# Side-chain preferences of a minibinder against a bacterial Coil containing protein

A tyrosine in a loop is the only aromatic residue in the binding site on the target, a Coil containing protein from Bacteria. It shares the site with a helical surface and several acidic side chains. The binder is a helical miniprotein of 90 residues. Every structure and binding outcome described here is computed, not measured.

Target sequence: MIDKNELCEKIRLLYPDIGECGIDVDVDYDEAQKTWVVDLKKDKHELKTYLEANDAEACIGGKECVSLGIEIAQLKANIERMKESDGKS

Starting binder sequence: SNAAFIRLQAESMKEVKKNPTKKTVTRQLKKLARAVSSGQLGILLAFLKILARFLIKRLPIRLKKRYRREIKKAKTTFEAFKVIFQVLNN

Predicted complex (target, then binder):
């Protein structure tokens, strides 16, 4: 079974600028939807993405977590765009 | 194999050239991400830079300079993905 703490630490090992587990990054399994939820918080912005179980298993099972890297990159780019679009202050 | 992965990259570039939208690029990147092995990350990074530079050409001159600098600096696939999605958000 995939442990959420192990998955979050694997993510941080591969993408160290993503932030701290439990603070900036929350990883949890949604039993109702049967998918992993990665919640990225930066400043006032919060976005979520979903990681299919097979992609999470590939990460833990020794394959690279590149699929998750795409999801994280999308989240961070979207947060940055929202900050630039606001333009105020 | 490396040859199969390089062929998949070439097919992905063909698809992006046909329809260079965020949806198409994202779909192709996810296909590559599921196929890549740890020994192929350098090959993937090189491809992502080629793809990024293709997408950057479509931007206004001031954004071209910014993103060309950023993609040149990228040392990991994650850094390259960030640049690509920033470009696609323009």
């Amino acid at each position: 079974m995939i442990d959420k703490n192990e998955l979050c630490e694997k993510i941080r090992l591969l993408y160290p600028d993503i932030g701290e587990c439990g603070i900036d990054v929350d990883v949890d399994y949604d039993e109702a939807q049967k998918t992993w939820v990665v919640d990225l918080k930066k400043d006032k912005h919060e976005l979520k993405t979903y990681l299919e179980a097979n992609d999470a298993e590939a990460c833990i099972g020794g394959k690279e977590c590149v699929s998750l890297g795409i999801e994280i990159a999308q989240l961070k780019a979207n947060i940055e765009r929202m900050k630039e679009s606001d333009g105020k202050s | 194999s490396n040859a199969a992965f390089i062929r998949l990259q070439a097919e992905s570039m063909k698809e992006v050239k046909k329809n260079p939208t965020k949806k198409t690029v994202t779909r192709q990147l996810k296909k590559l991400a599921r196929a890549v092995s740890s020994g192929q990350l350098g090959i993937l990074l090189a491809f992502l830079k080629i793809l990024a530079r293709f997408l950057i050409k479509r931007l206004p001159i001031r954004l071209k300079k910014r993103y060309r600098r950023e993609i040149k600096k990228a040392k990991t696939t994650f850094e390259a993905f960030k640049v690509i999605f920033q470009v696609l958000n323009n």

Each mutant is made from the best design so far, initially the starting sequence, and replaces it only if predicted to bind better. Mutations always refer to the binder.

## Helix 2 and the aromatic face of helix 5

R34Y/F85R alters two kinds of contact. Binder R34, in helix 2, forms salt bridges with target E52 and D55, while binder F85, in helix 5, rests against target I70, A73 and Q74. Versus the best design so far, this mutant is predicted to bind far worse. It yields no reliable model of the complex. Losing the salt bridges and placing a charge on a largely nonpolar patch could both contribute.

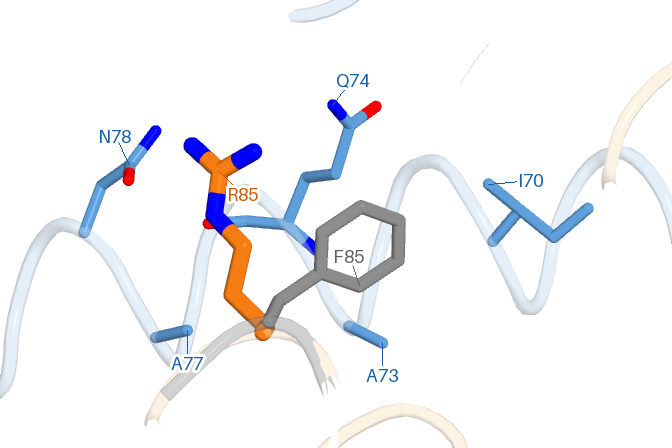
F85R overlaid on the earlier design's pose, with the old side chain gray, the new one orange and target residues, including I70, A73 and Q74, blue. These views use one predicted model apiece and draw its polar contacts as dashes; some don't hold up in repeat predictions, and the text doesn't count them.

R34I/F78R replaces the same salt-bridging arginine together with binder F78, whose ring lies against target Y15, G69, I72 and A73. With this pair, the binder ends up with far weaker predicted binding. Its placement is uncertain. Isoleucine cannot pair with the target's acids, and arginine probably suits the ring's uncharged surroundings poorly.

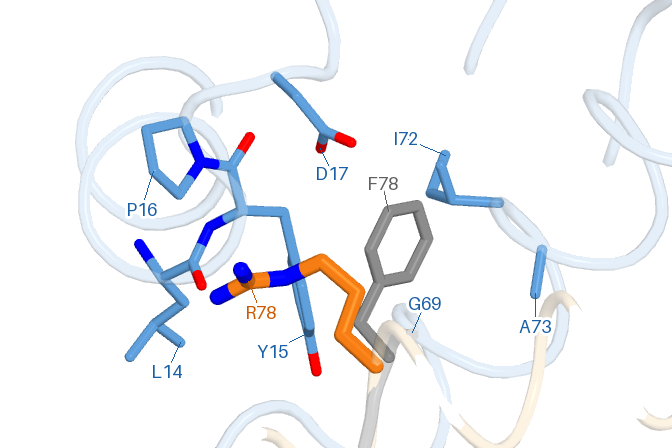
F78R overlaid on the earlier design's pose, near target Y15, G69, I72 and A73.

F78L/Q86K puts leucine in place of that ring and changes binder Q86, which only grazes target A77 and E80. Applied to this binder, the pair is predicted to be detrimental to binding. No dependable contacts emerge, so the effect of a smaller hydrophobic side chain cannot be separated here from that of the added charge.

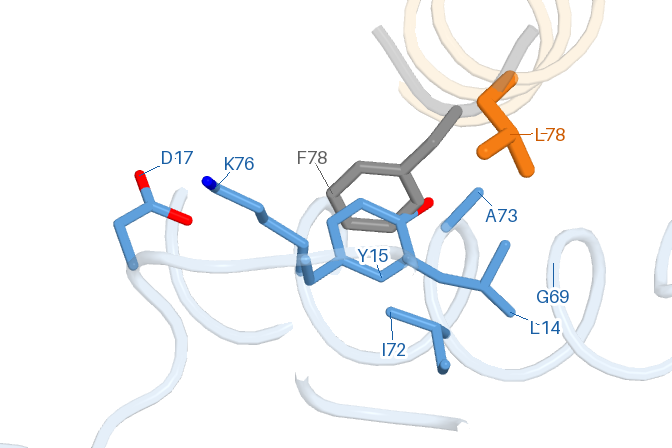
F78L beside target L14, Y15, G69, I72 and A73.

R34H/F78I substitutes histidine for the binder arginine that bridges target E52 and D55, and isoleucine for the ring beside target Y15. Relative to the best design so far, it binds worse in the prediction. Binder H34 hydrogen-bonds to target D55 but makes neither salt bridge, and binder I78 touches target L14, Y15 and G69. Binder A33 loses contact with target S67, while binder K82 leaves target A73 and lies near the like-charged K76. Either mutation may account for the decline.

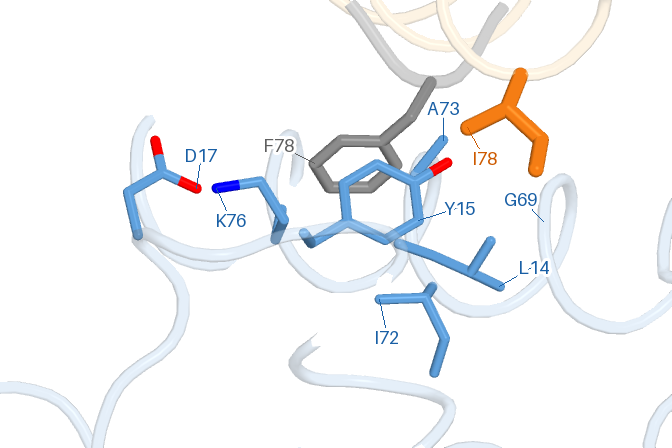
F78I with target L14, Y15, G69 and K76.

A33Y/K82I enlarges binder A33, which sits against target V66 and S67, and replaces binder K82, which touches target A73. As for this pair, the binder ends up binding far worse in the calculation. No trustworthy arrangement is found. A tyrosine plausibly needs more room than the alanine methyl leaves, although K82I may also contribute.

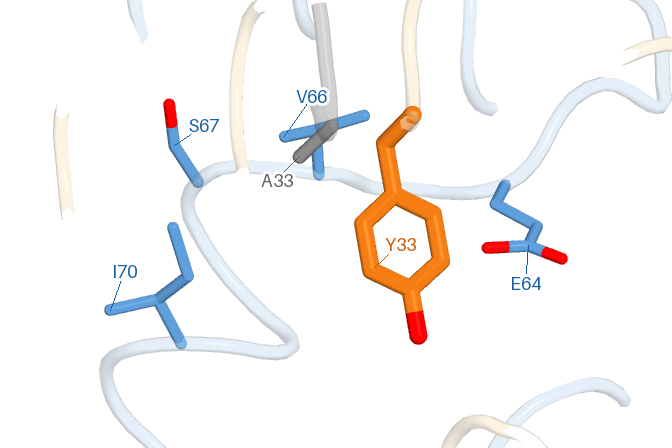
A33Y facing target E64, V66, S67 and I70.

S37T/F78R combines a change at binder S37, a loop residue in marginal contact with target E64, with arginine in place of the ring on target Y15 and G69. These mutations are predicted to be strongly detrimental to binding. The bound geometry is unresolved. Both mutants carrying F78R fare similarly, which suggests that the charge is poorly tolerated, though neither isolates it.

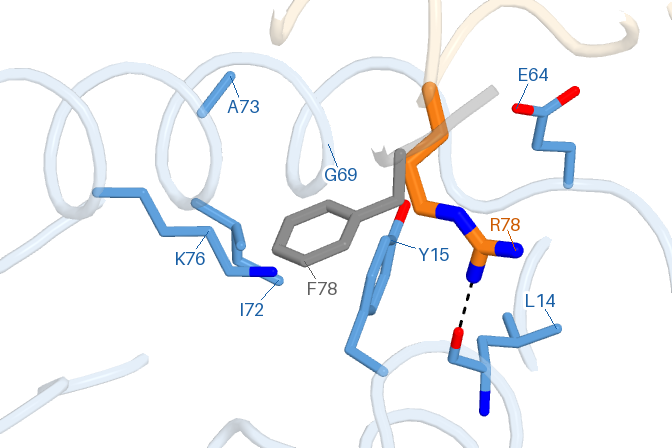
F78R among target L14, Y15, G69, I72 and A73.

## Helix 5 and the C-terminal end

A35R/N89D changes binder A35, which has no persistent target contact, and binder N89, which lies against target R81 and shares a backbone hydrogen bond with it. Versus the best design so far, the mutant is expected to bind worse. Aspartate might seem a natural partner for arginine, but the model is too uncertain to show such a pair or explain the loss.

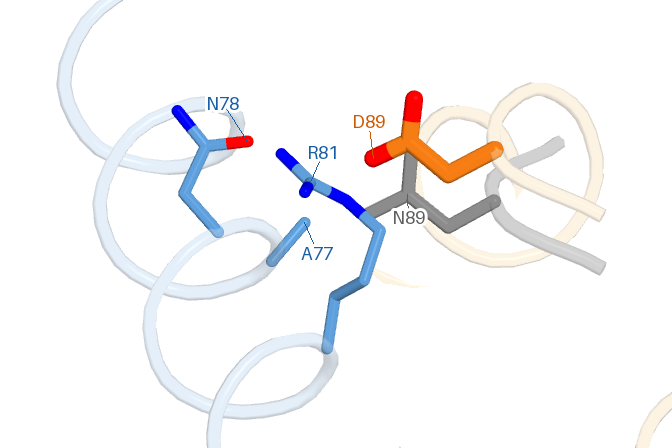
N89D near target A77, N78 and R81.

F78L alone replaces the binder ring that contacts target Y15, G69, I72 and A73. With this single mutation, the binder ends up with weaker predicted binding. The leucine touches target L14, Y15 and G69 but no longer I72 or A73, and binder K82 approaches target K76. Hydrophobicity alone thus seems insufficient, and the broad, flat ring probably fits this surface better than a branched aliphatic group.

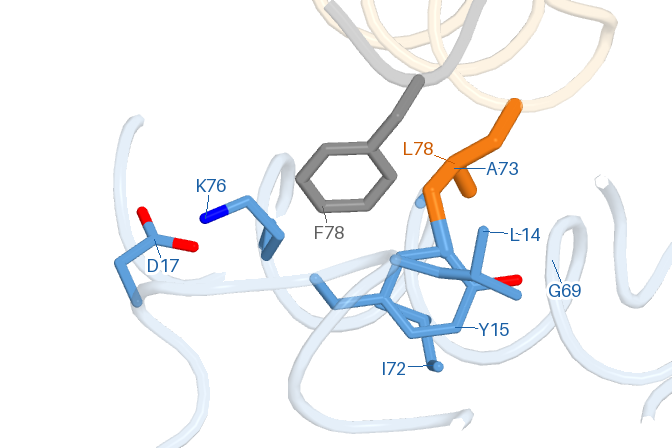
F78L with target L14, Y15, G69, I72, A73 and K76.

N90Q lengthens the binder's terminal residue, which only brushes target R81. Applied to this binder, it is predicted to be neutral for binding, and it is not retained. The glutamine makes no lasting target contact, consistent with a terminus that contributes little with either amide.

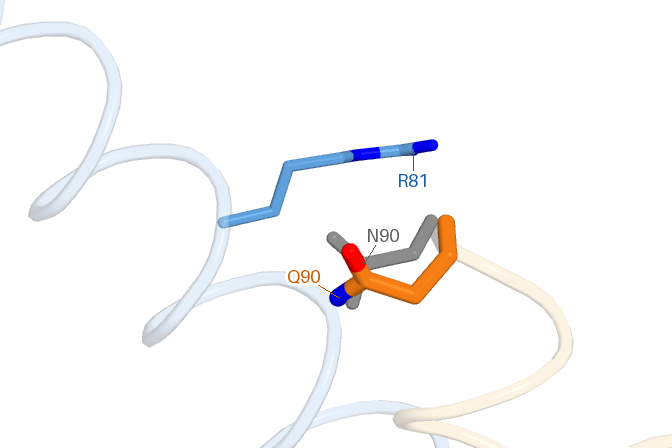
N90Q and target R81.

## Contacts along the target from E64 to R81

L41Y/F78V enlarges binder L41, which leans on target E64 from helix 3, and shrinks the binder residue beside target Y15. Compared with the best design so far, still the starting sequence, it is predicted to bind far worse. No credible binding mode results. Valine probably covers even less of the ring's site than leucine does, but the tyrosine's share in the loss is unknown.

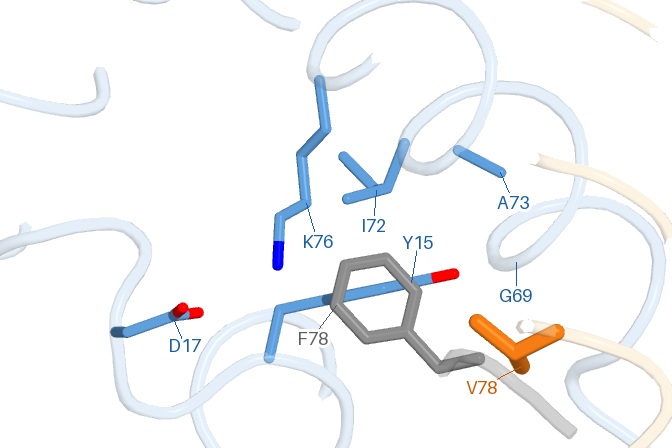
F78V beside target Y15, G69, I72 and A73.

A33Q changes only the binder alanine that meets target V66 and S67. As for this mutation, the binder ends up with far poorer computed binding. The glutamine's contacts cannot be assigned, but the loss belongs to this position alone. The likely reason is that helix 2 approaches the target too closely here to admit a long polar side chain.

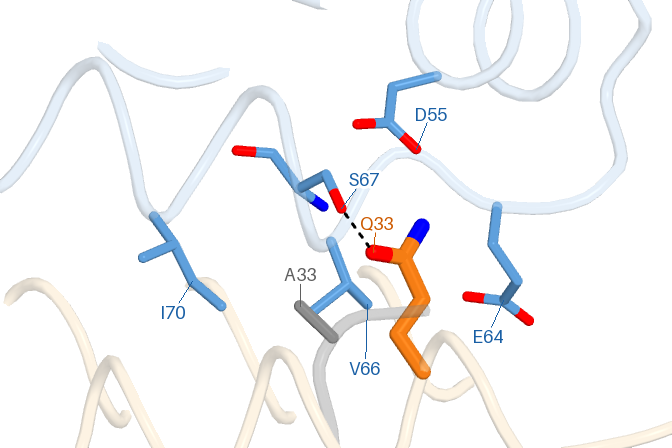
A33Q near target D55, E64, V66, S67 and I70.

L41F/F78V places phenylalanine at the binder's contact with target E64 and valine at its contact with target Y15, G69, I72 and A73. The combination is predicted to be highly detrimental to binding. The complex is again poorly defined. Neither aromatic residue at binder position 41 gives a favorable prediction alongside F78V, so the tyrosine hydroxyl is unlikely to be the sole cause of the earlier loss.

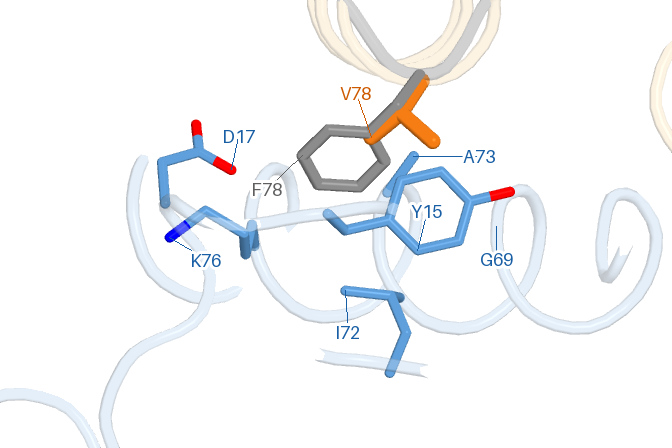
F78V overlaid on the earlier design's pose, with target Y15, G69, I72 and A73.

F85N exchanges the binder ring covering target I70, A73 and Q74 for a small amide. Versus the best design so far, it binds far worse in the model. No well-defined interface is obtained. Since this is the only mutation, the loss of nonpolar packing against the target helix is a likely cause, and the result for R34Y/F85R agrees.

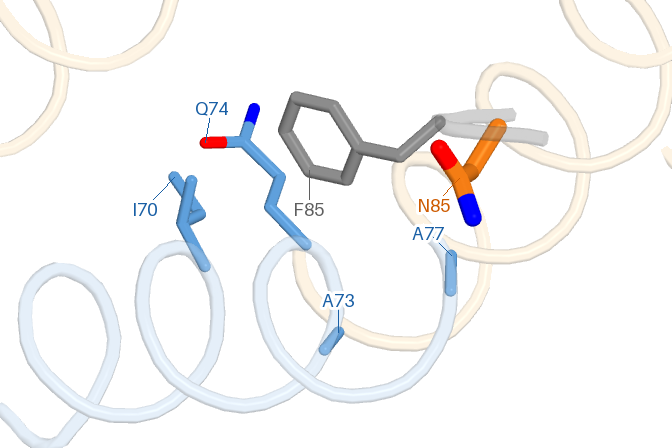
F85N facing target I70, A73, Q74 and A77.

A33K/L44F enlarges both the binder alanine against target V66 and S67 and binder L44, a helix 3 residue that scarcely reaches V66. With these mutations, the binder ends up with much weaker expected binding. Its position on the target cannot be established. Tyrosine, glutamine and lysine at binder position 33 all accompany large losses despite their different chemistry, which points to size, though L44F may add crowding.

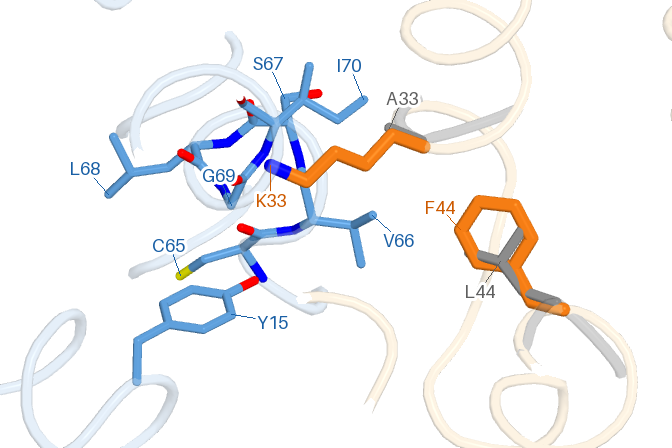
A33K/L44F overlaid on the earlier design's pose, around target C65, V66, S67 and I70.

S37I/N89D alters the binder loop serine that skims target E64 and the binder asparagine that contacts target R81. Applied to this binder, the pair is predicted to be detrimental to binding. Binder I37 remains peripheral, while binder D89 rests on target R81 and forms a salt bridge with it. Binder K22 and T26 gain hydrogen bonds to target N78 and Q74, respectively. These contacts do not explain the decline, and they show that an added salt bridge need not improve a prediction.

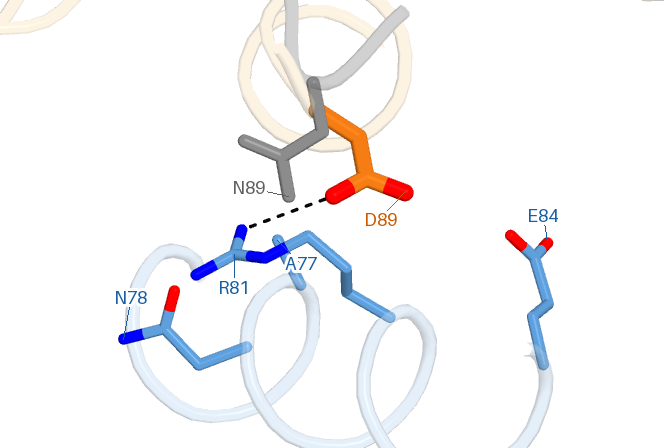
N89D with target A77, N78, R81 and E84.

## Helix 4 and the surface around target I70

R66N/F81L changes binder R66, a helix 4 residue without stable target contact, and binder F81, which presses on target V66 and I70 from helix 5. Versus the best design so far, the mutant is predicted to bind far better, and both mutations are carried forward. Binder N66 likewise makes no stable contact, and binder L81 keeps the contact with target I70. Binder L44 now packs against target V66 and binder F78 reaches target L14, while binder K82 loses target A73. The smaller leucine may let neighboring side chains settle onto the target, but an indirect effect of R66N cannot be excluded.

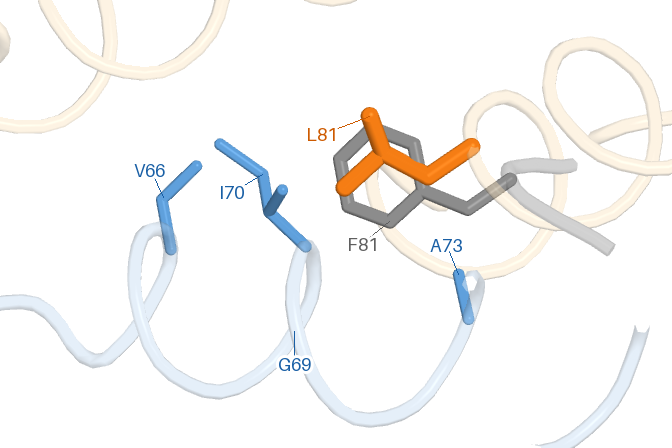
F81L beside target V66, G69, I70 and A73.

K64R, made in the R66N/F81L background, preserves the charge of a binder helix 4 residue that has no sustained contact with the target. As for this mutation, the binder ends up binding far worse in the prediction, so the lysine stays. The arginine does not engage the target either, and the contacts offer no explanation.

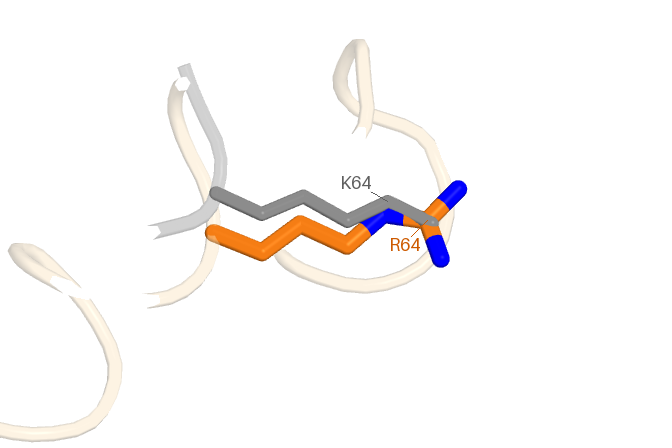
K64R, with no target residue close enough to be drawn.

T26H, in the same background, replaces a binder helix 2 threonine that lightly touches target Q74. Applied to this binder, it is predicted to be beneficial for binding, and it is kept. The histidine lies against target E71 and hydrogen-bonds to it. Binder K30, one helical turn away, gains a salt bridge with target D55, a hydrogen bond to S67 and packing against E71. The imidazole probably supplies reach that threonine lacks and may help organize this polar cluster.

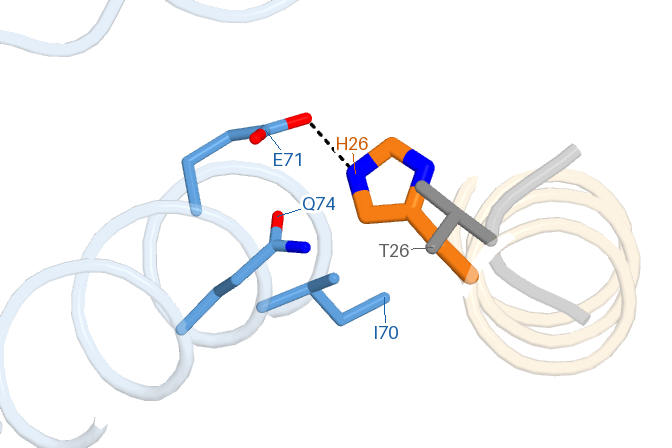
T26H near target I70, E71 and Q74.

## The interface as a whole

The best design overall carries T26H/R66N/F81L. It is predicted to bind far better than the starting binder, and its interface is modelled with confidence.

Final binder sequence: SNAAFIRLQAESMKEVKKNPTKKTVHRQLKKLARAVSSGQLGILLAFLKILARFLIKRLPIRLKKNYRREIKKAKTTFEALKVIFQVLNN

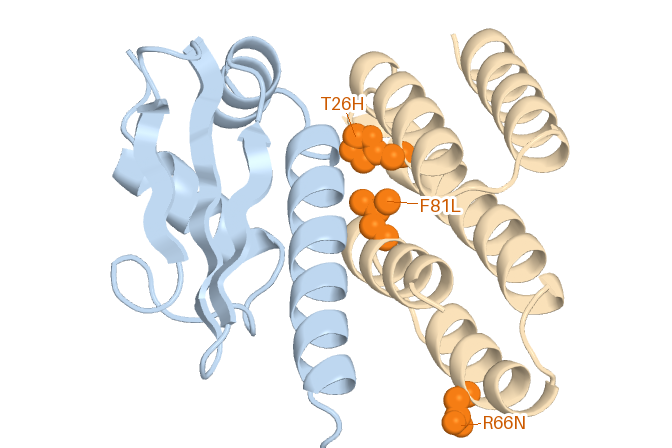
The final complex, with the target pale blue, the binder pale orange and the side chains changed by T26H/R66N/F81L as orange spheres.

The predictions favor a close-fitting nonpolar center. Phenylalanine is preferred at binder position 78, against target L14, Y15, C65 and G69, and at position 85, against target I70, A73 and Q74. Between them, leucine at binder position 81 is favored, although it is tested only together with R66N. Binder position 33 is best kept as alanine where it meets target V66 and S67, with binder L44 also covering V66.

Around this center, the models favor basic and hydrogen-bonding side chains opposite the target's acids: binder H26 at target E71, binder K30 at target D55 and E71, and binder R34, never mutated alone, at target E52 and D55. They disfavor larger residues at binder position 33 and smaller or charged replacements for either phenylalanine. Both mutants carrying N89D also lose predicted binding, and K64R shows that even a conservative mutation outside the interface cannot be assumed harmless.